Biochemist: The target is a DUF2087 domain-containing protein from Bacillales, or possibly one domain of it: MYIEKFHFTEEERKKTIEAFIKNGVLRELPSKEKRKVIILLELIKKFEEGSSYSEKEVNEIIKNFYKDFAILRRYLVDYQLLERSKDCSSYWINSSLAIKNITN

The starting design is an 87-residue minibinder: SQEALNALAEFLWDLEGFLIFIRFGIKSAEGAKKAIKEAQKIIDALKEIKNSSKSKSIRDLAQNKIEDAENAKEIYEELYKKYKAQQ

How does it sit?

Structural biologist: Every structure and outcome here is computed, and nothing is measured. The binder's first helix lays Trp13, Ile20, Phe21 and Phe24 against a target helix bearing Ile71 and Arg74, while its early turns meet the target's Lys86–Cys88 loop. Its third helix adds mostly polar contacts alongside.

Biochemist: Do glutamine 2 to glycine and glutamate 67 to lysine hurt or help binding?

Structural biologist: They hurt badly in the prediction. Gln2's hydrogen bond to the target's Asp87 disappears, and Lys67 finds no steady partner where glutamate grazed the target's Asn59 and Phe69. Either substitution could be responsible, and the starting design remains our reference, the best so far.

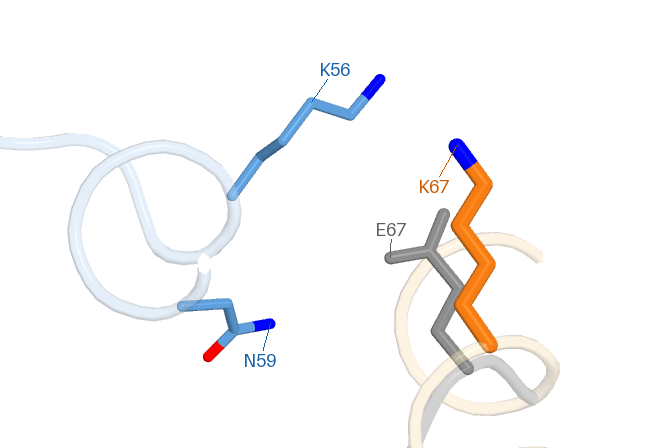
Glutamate 67 to lysine near the target's Lys56 and Asn59, with the old side chain gray, the new one orange and target residues blue. Only one of the repeated predictions is pictured each time, with dashes for its possible hydrogen bonds; the text follows the consensus of the predictions, so the two can differ.

Biochemist: Does the candidate with isoleucine 75 to leucine bind less well than the reference?

Structural biologist: Yes, less well, as modelled. Leucine keeps the third helix's contact with the target's Asp68 and adds Lys67, but the binder's Ile20 and Phe21 lose some packing. The different branching may shift how the binder sits.

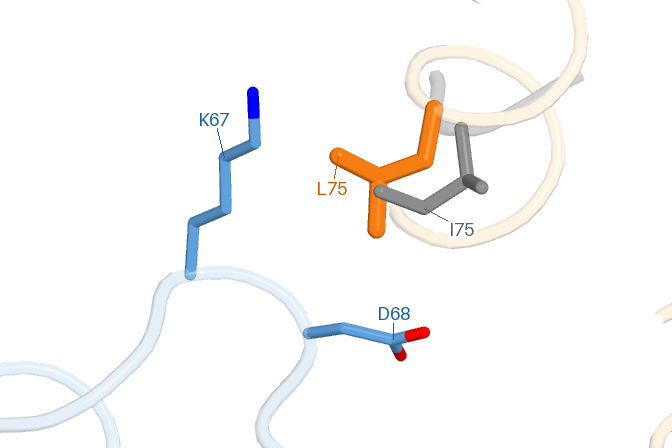
Isoleucine 75 to leucine beside the target's Lys67 and Asp68.

Biochemist: A colleague thinks glutamate 10 to leucine with asparagine 71 to aspartate binds more poorly. Is that true?

Structural biologist: Yes, the prediction is far poorer. Leucine cannot keep Glu10's salt bridge to the target's Arg84. Asp71 trades a hydrogen bond to the target's Lys67 backbone for a salt bridge with Lys63, which apparently fails to compensate.

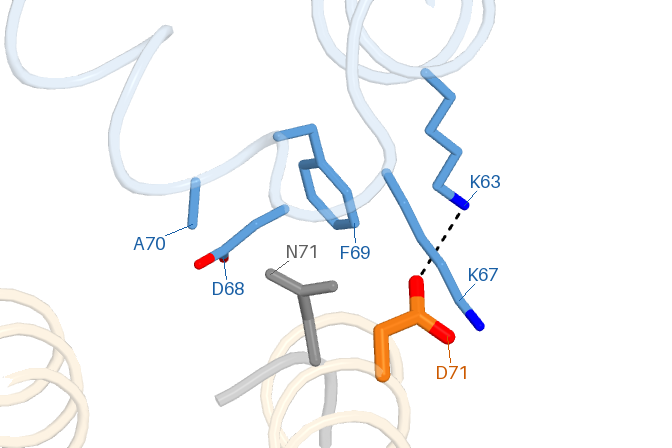
Asparagine 71 to aspartate among the target's Lys63 and Lys67 through Ala70.

Biochemist: Leucine 5 to valine with asparagine 71 to glutamate: better, worse or a tie?

Structural biologist: Much worse, as computed. The shorter valine hardly reaches the target's Asp87, against which leucine rested, and Glu71 makes the same trade as aspartate. An acid at 71 is suspect, but neither is tried alone.

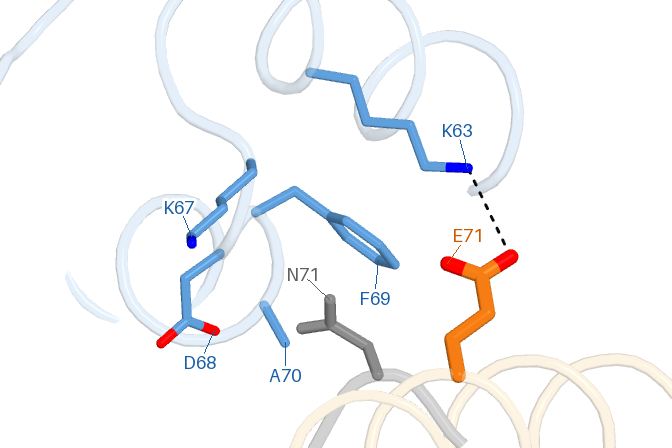
Asparagine 71 to glutamate among the target's Lys63 and Lys67 through Ala70.

Biochemist: Does alanine 9 to valine help or hurt?

Structural biologist: It hurts predicted binding greatly. Valine still sits against the target's Asp87, but the binder's Gln2 and Leu5 lose hold of that residue. I infer that the extra bulk pushes the first helix away from the loop.

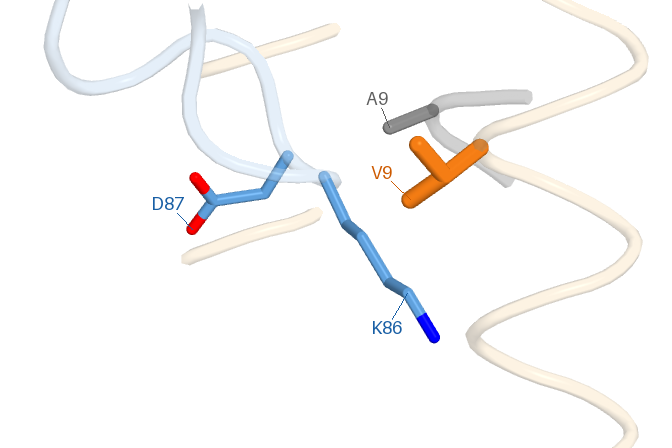
Alanine 9 to valine beside the target's Lys86 and Asp87.

Biochemist: Does leucine 61 to phenylalanine bind less well?

Structural biologist: Yes, far less well in the model. Leucine brushes the target's Asp87, and the ring merely brushes Cys88 too. The binder's Glu16 and Phe21 lose contact with the target's Arg74, though the local contacts don't explain why.

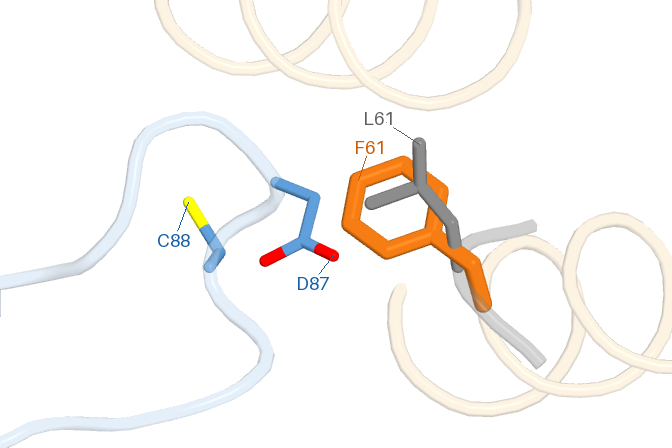
Leucine 61 to phenylalanine near the target's Asp87 and Cys88.

Biochemist: Would my colleague be right to expect poorer binding from glutamate 10 to valine?

Structural biologist: Yes, it is predicted to be poorer. The salt bridge to the target's Arg84 goes, valine makes no lasting contact, and nearby Asn6 and Trp13 lose packing on the target's loop. This lone substitution suggests that the acid helps anchor the first helix.

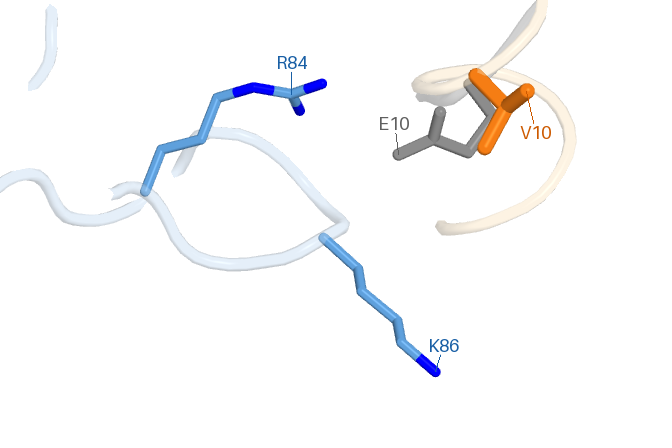
Glutamate 10 to valine near the target's Arg84 and Lys86.

Biochemist: How would you tag tryptophan 13 to asparagine?

Structural biologist: Far worse, by prediction. Tryptophan lies against the target's Arg74, Val77, Arg84 and Cys88, with a backbone hydrogen bond involving Arg74. Asparagine only skims this patch, and the binder's Gln2, Leu5 and Asn6 lose their loop contacts. The broad ring seems to hold this region in place.

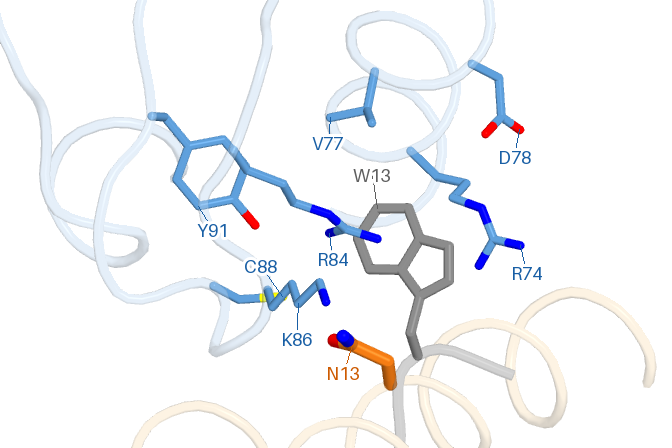
Tryptophan 13 to asparagine amid target residues including Arg74, Val77, Arg84 and Cys88.

Biochemist: Does glutamate 78 to glutamine hurt or help?

Structural biologist: Neither, as modelled, so the reference stays. The salt bridge to the target's Lys67 fades to a glancing contact. Lying toward the end of the third helix, that pair probably contributes little.

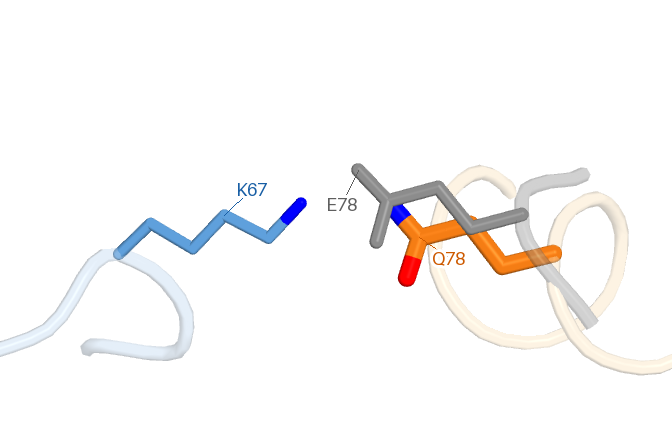
Glutamate 78 to glutamine beside the target's Lys67.

Biochemist: Does alanine 9 to glycine with arginine 23 to lysine bind less well?

Structural biologist: No, it is predicted to bind better and becomes the reference. Lysine preserves arginine's salt bridge to the target's Asp68. Glycine only grazes the target's loop, while the binder's Glu10 now nestles against Lys86. A closer approach would fit valine's result at 9, but neither substitution can be credited separately.

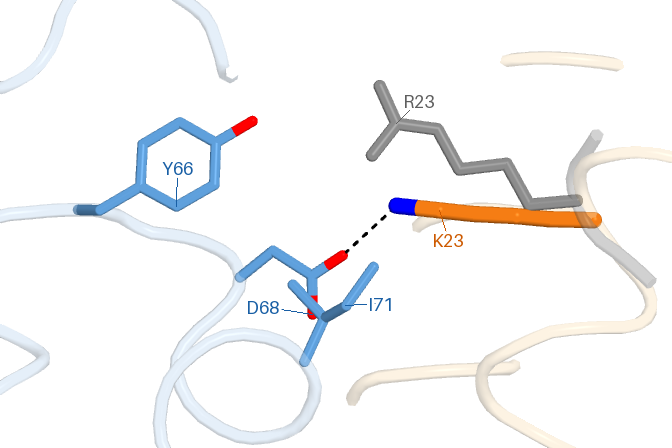
Arginine 23 to lysine near the target's Tyr66, Asp68 and Ile71.

Biochemist: My colleague expects poorer binding from glutamate 16 to arginine with isoleucine 20 to methionine. Your opinion?

Structural biologist: The prediction is far poorer, with no reliable placement of the binder. In the reference, Glu16 pairs with the target's Arg73, and Ile20 lies against Ala70, Ile71 and Arg74. Another arginine there could be repelled, though methionine may also fit badly.

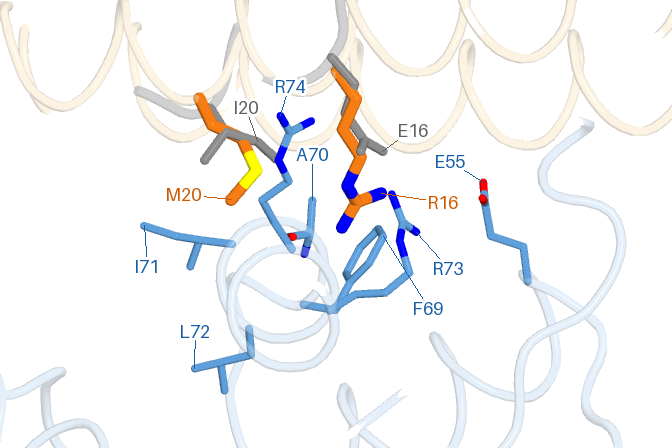
Glutamate 16 to arginine and isoleucine 20 to methionine, overlaid on the earlier design's pose near the target's Glu55 and Phe69 through Arg74.

Biochemist: Is glycine 31 to glutamate better, worse or a tie?

Structural biologist: A predicted tie, and it is not kept. This position is on the binder's second helix, and neither residue engages the target.

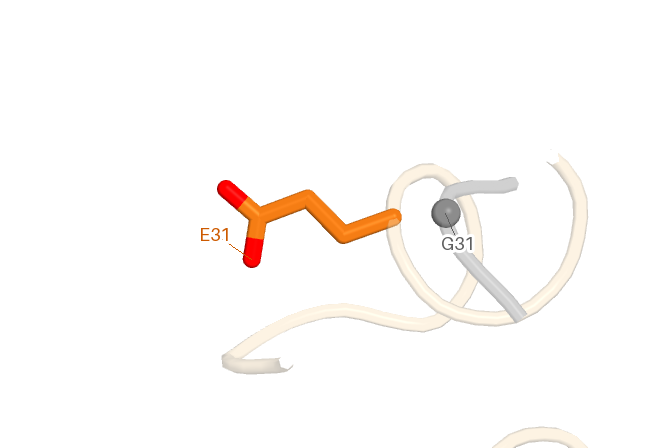
Glycine 31 to glutamate, with no target residue close enough to draw.

Biochemist: Does asparagine 71 to leucine help or hurt?

Structural biologist: It helps predicted binding, giving a new reference. By now asparagine only rests on the target's Phe69, without its original hydrogen bond. Leucine touches both Phe69 and Asp68, and the binder's Glu16 regains a salt bridge to the target's Arg74. Asparagine's polar amide may simply have been ill suited here.

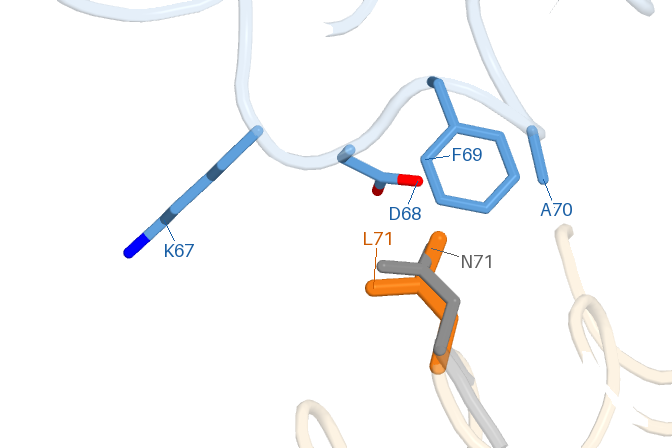
Asparagine 71 to leucine beside the target's Lys67 through Ala70.

Biochemist: Does the binder's aspartate 68 to asparagine bind less well?

Structural biologist: No, it binds better in the model and is carried forward. Aspartate pairs with the target's Arg73 but sits close to the acidic Glu55. Asparagine gives up that salt bridge and hydrogen bonds to Glu55 and Asn59, probably turning a repulsion into an attraction. The binder's Lys65 also gains the target's Cys88, while the Glu16–Arg74 bridge drops out again.

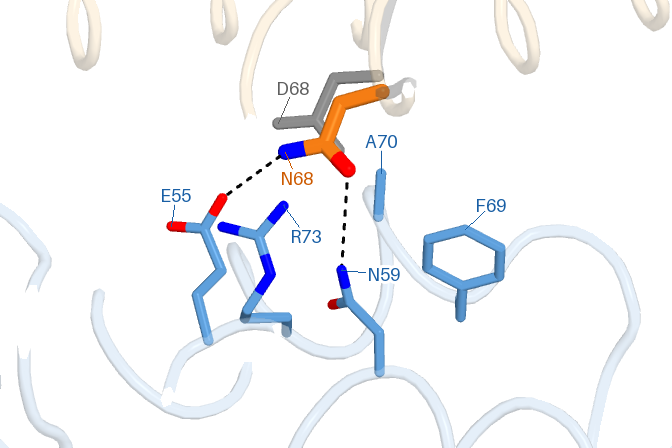
Aspartate 68 to asparagine near the target's Glu55, Asn59 and Arg73.

Biochemist: Is it true, as my colleague thinks, that glutamate 10 to arginine binds more poorly?

Structural biologist: Yes, much more poorly, as computed. Glutamate pairs with the target's Arg84, lies against Lys86 and shares a backbone hydrogen bond with it. Arginine keeps only a faint touch on Lys86, presumably because both target residues repel it.

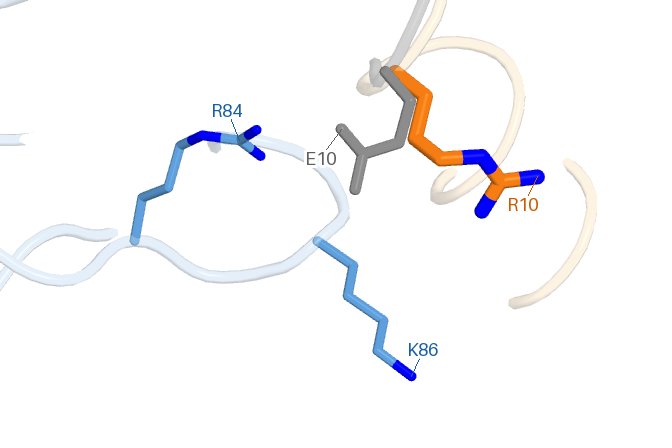
Glutamate 10 to arginine near the target's Arg84 and Lys86.

Biochemist: What tag goes to leucine 5 to histidine with glutamate 10 to glutamine?

Structural biologist: Far worse, in the prediction. Histidine scarcely meets the target's Asp87, where leucine packed. Glutamine hydrogen bonds to the target's Arg84 but loses the charge pairing and the Lys86 contacts. That fits a need for an acid at 10, although histidine may share the blame.

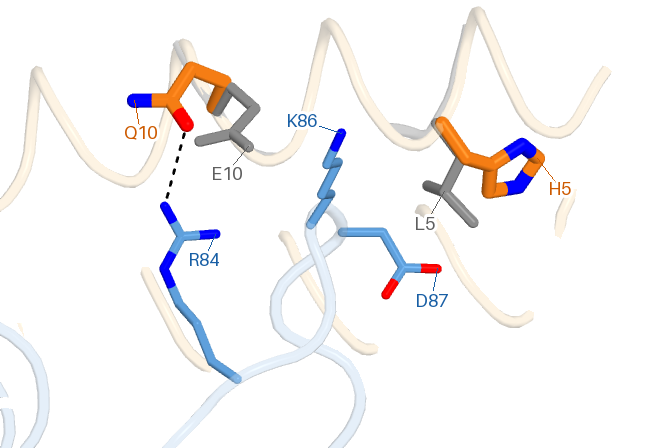
Leucine 5 to histidine and glutamate 10 to glutamine near the target's Arg84, Lys86 and Asp87.

Biochemist: Does leucine 71 to serine hurt or help?

Structural biologist: Neither, as predicted, so leucine stays. In this reference leucine rests only on the target's Phe69, and serine does the same. Leucine's earlier gain is therefore hard to put down to hydrophobic bulk alone.

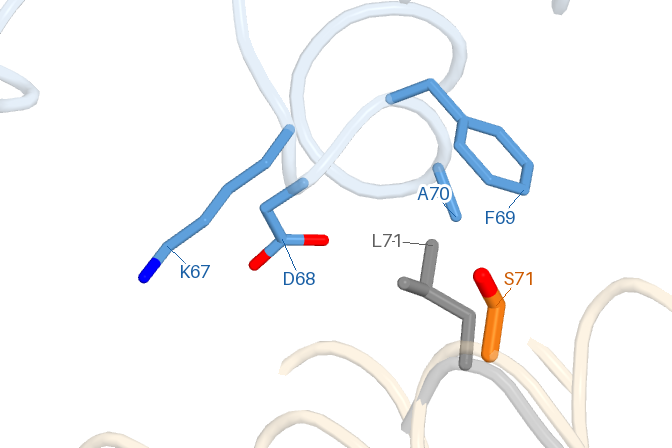
Leucine 71 to serine beside the target's Lys67 through Ala70.

Biochemist: Does leucine 61 to histidine with lysine 65 to tyrosine bind less well?

Structural biologist: Yes, far less well, as modelled. Histidine, where leucine only skimmed the target's loop, hydrogen bonds to the Asp87 backbone and packs against Cys88. Tyrosine swaps lysine's salt bridge with the target's Glu55 for a hydrogen bond and packing, and the binder's Asn68 loses the target's Asn59. The lost charge or crowding by either ring could outweigh the new contacts.

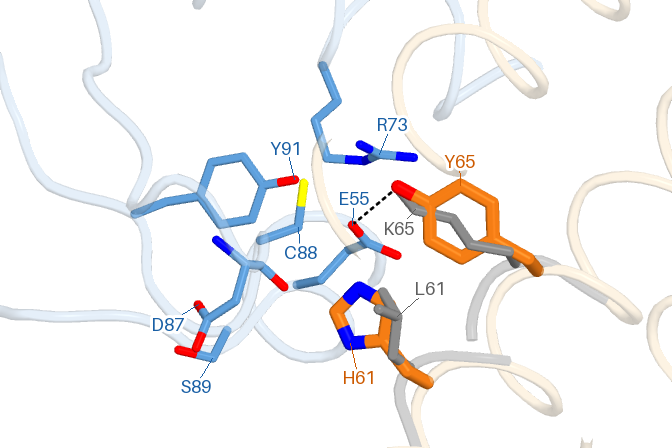
Leucine 61 to histidine and lysine 65 to tyrosine near target residues including Glu55, Arg73, Asp87 and Cys88.

Biochemist: Which design is best overall?

Structural biologist: The one combining alanine 9 to glycine, arginine 23 to lysine, asparagine 71 to leucine and aspartate 68 to asparagine. It is predicted to bind far better than the start, with a confidently modelled interface: SQEALNALGEFLWDLEGFLIFIKFGIKSAEGAKKAIKEAQKIIDALKEIKNSSKSKSIRDLAQNKIENAELAKEIYEELYKKYKAQQ

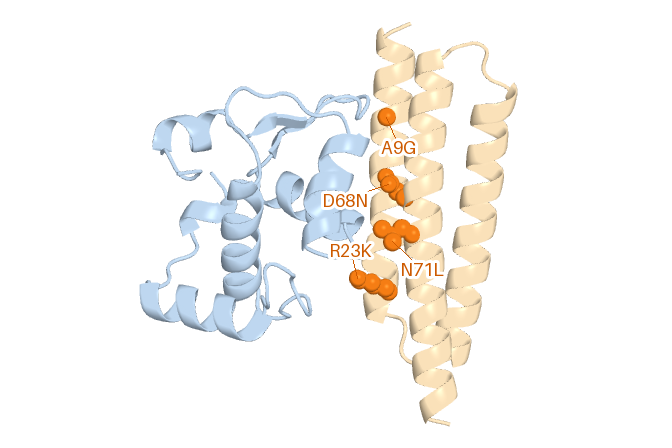
The whole final complex, with the target pale blue, the binder pale orange and side chains that differ from the start as orange spheres.

Biochemist: So what does this target want from a binder?

Structural biologist: On the first helix, the predictions favor a large aromatic at 13, glutamate at 10 facing the target's Arg84, and very little bulk at 9. The binder's Ile20, Phe21 and Phe24 cover the target's Ile71, while Gln2 and Leu5 hold its Asp87. An acid at 16 and a base at 23 complement the target's Arg73 and Asp68, though neither position is changed alone.

On the third helix, they favor a neutral hydrogen-bonding amide at 68, with lysine retained at 65 beside the target's Glu55 and isoleucine at 75. Position 71 accepts leucine or serine, and 78 can do without its charge. They disfavor losing the acid at 10, shrinking 13, enlarging 9 or placing a ring at 61, and, less certainly, an acid at 71 or a base at 16.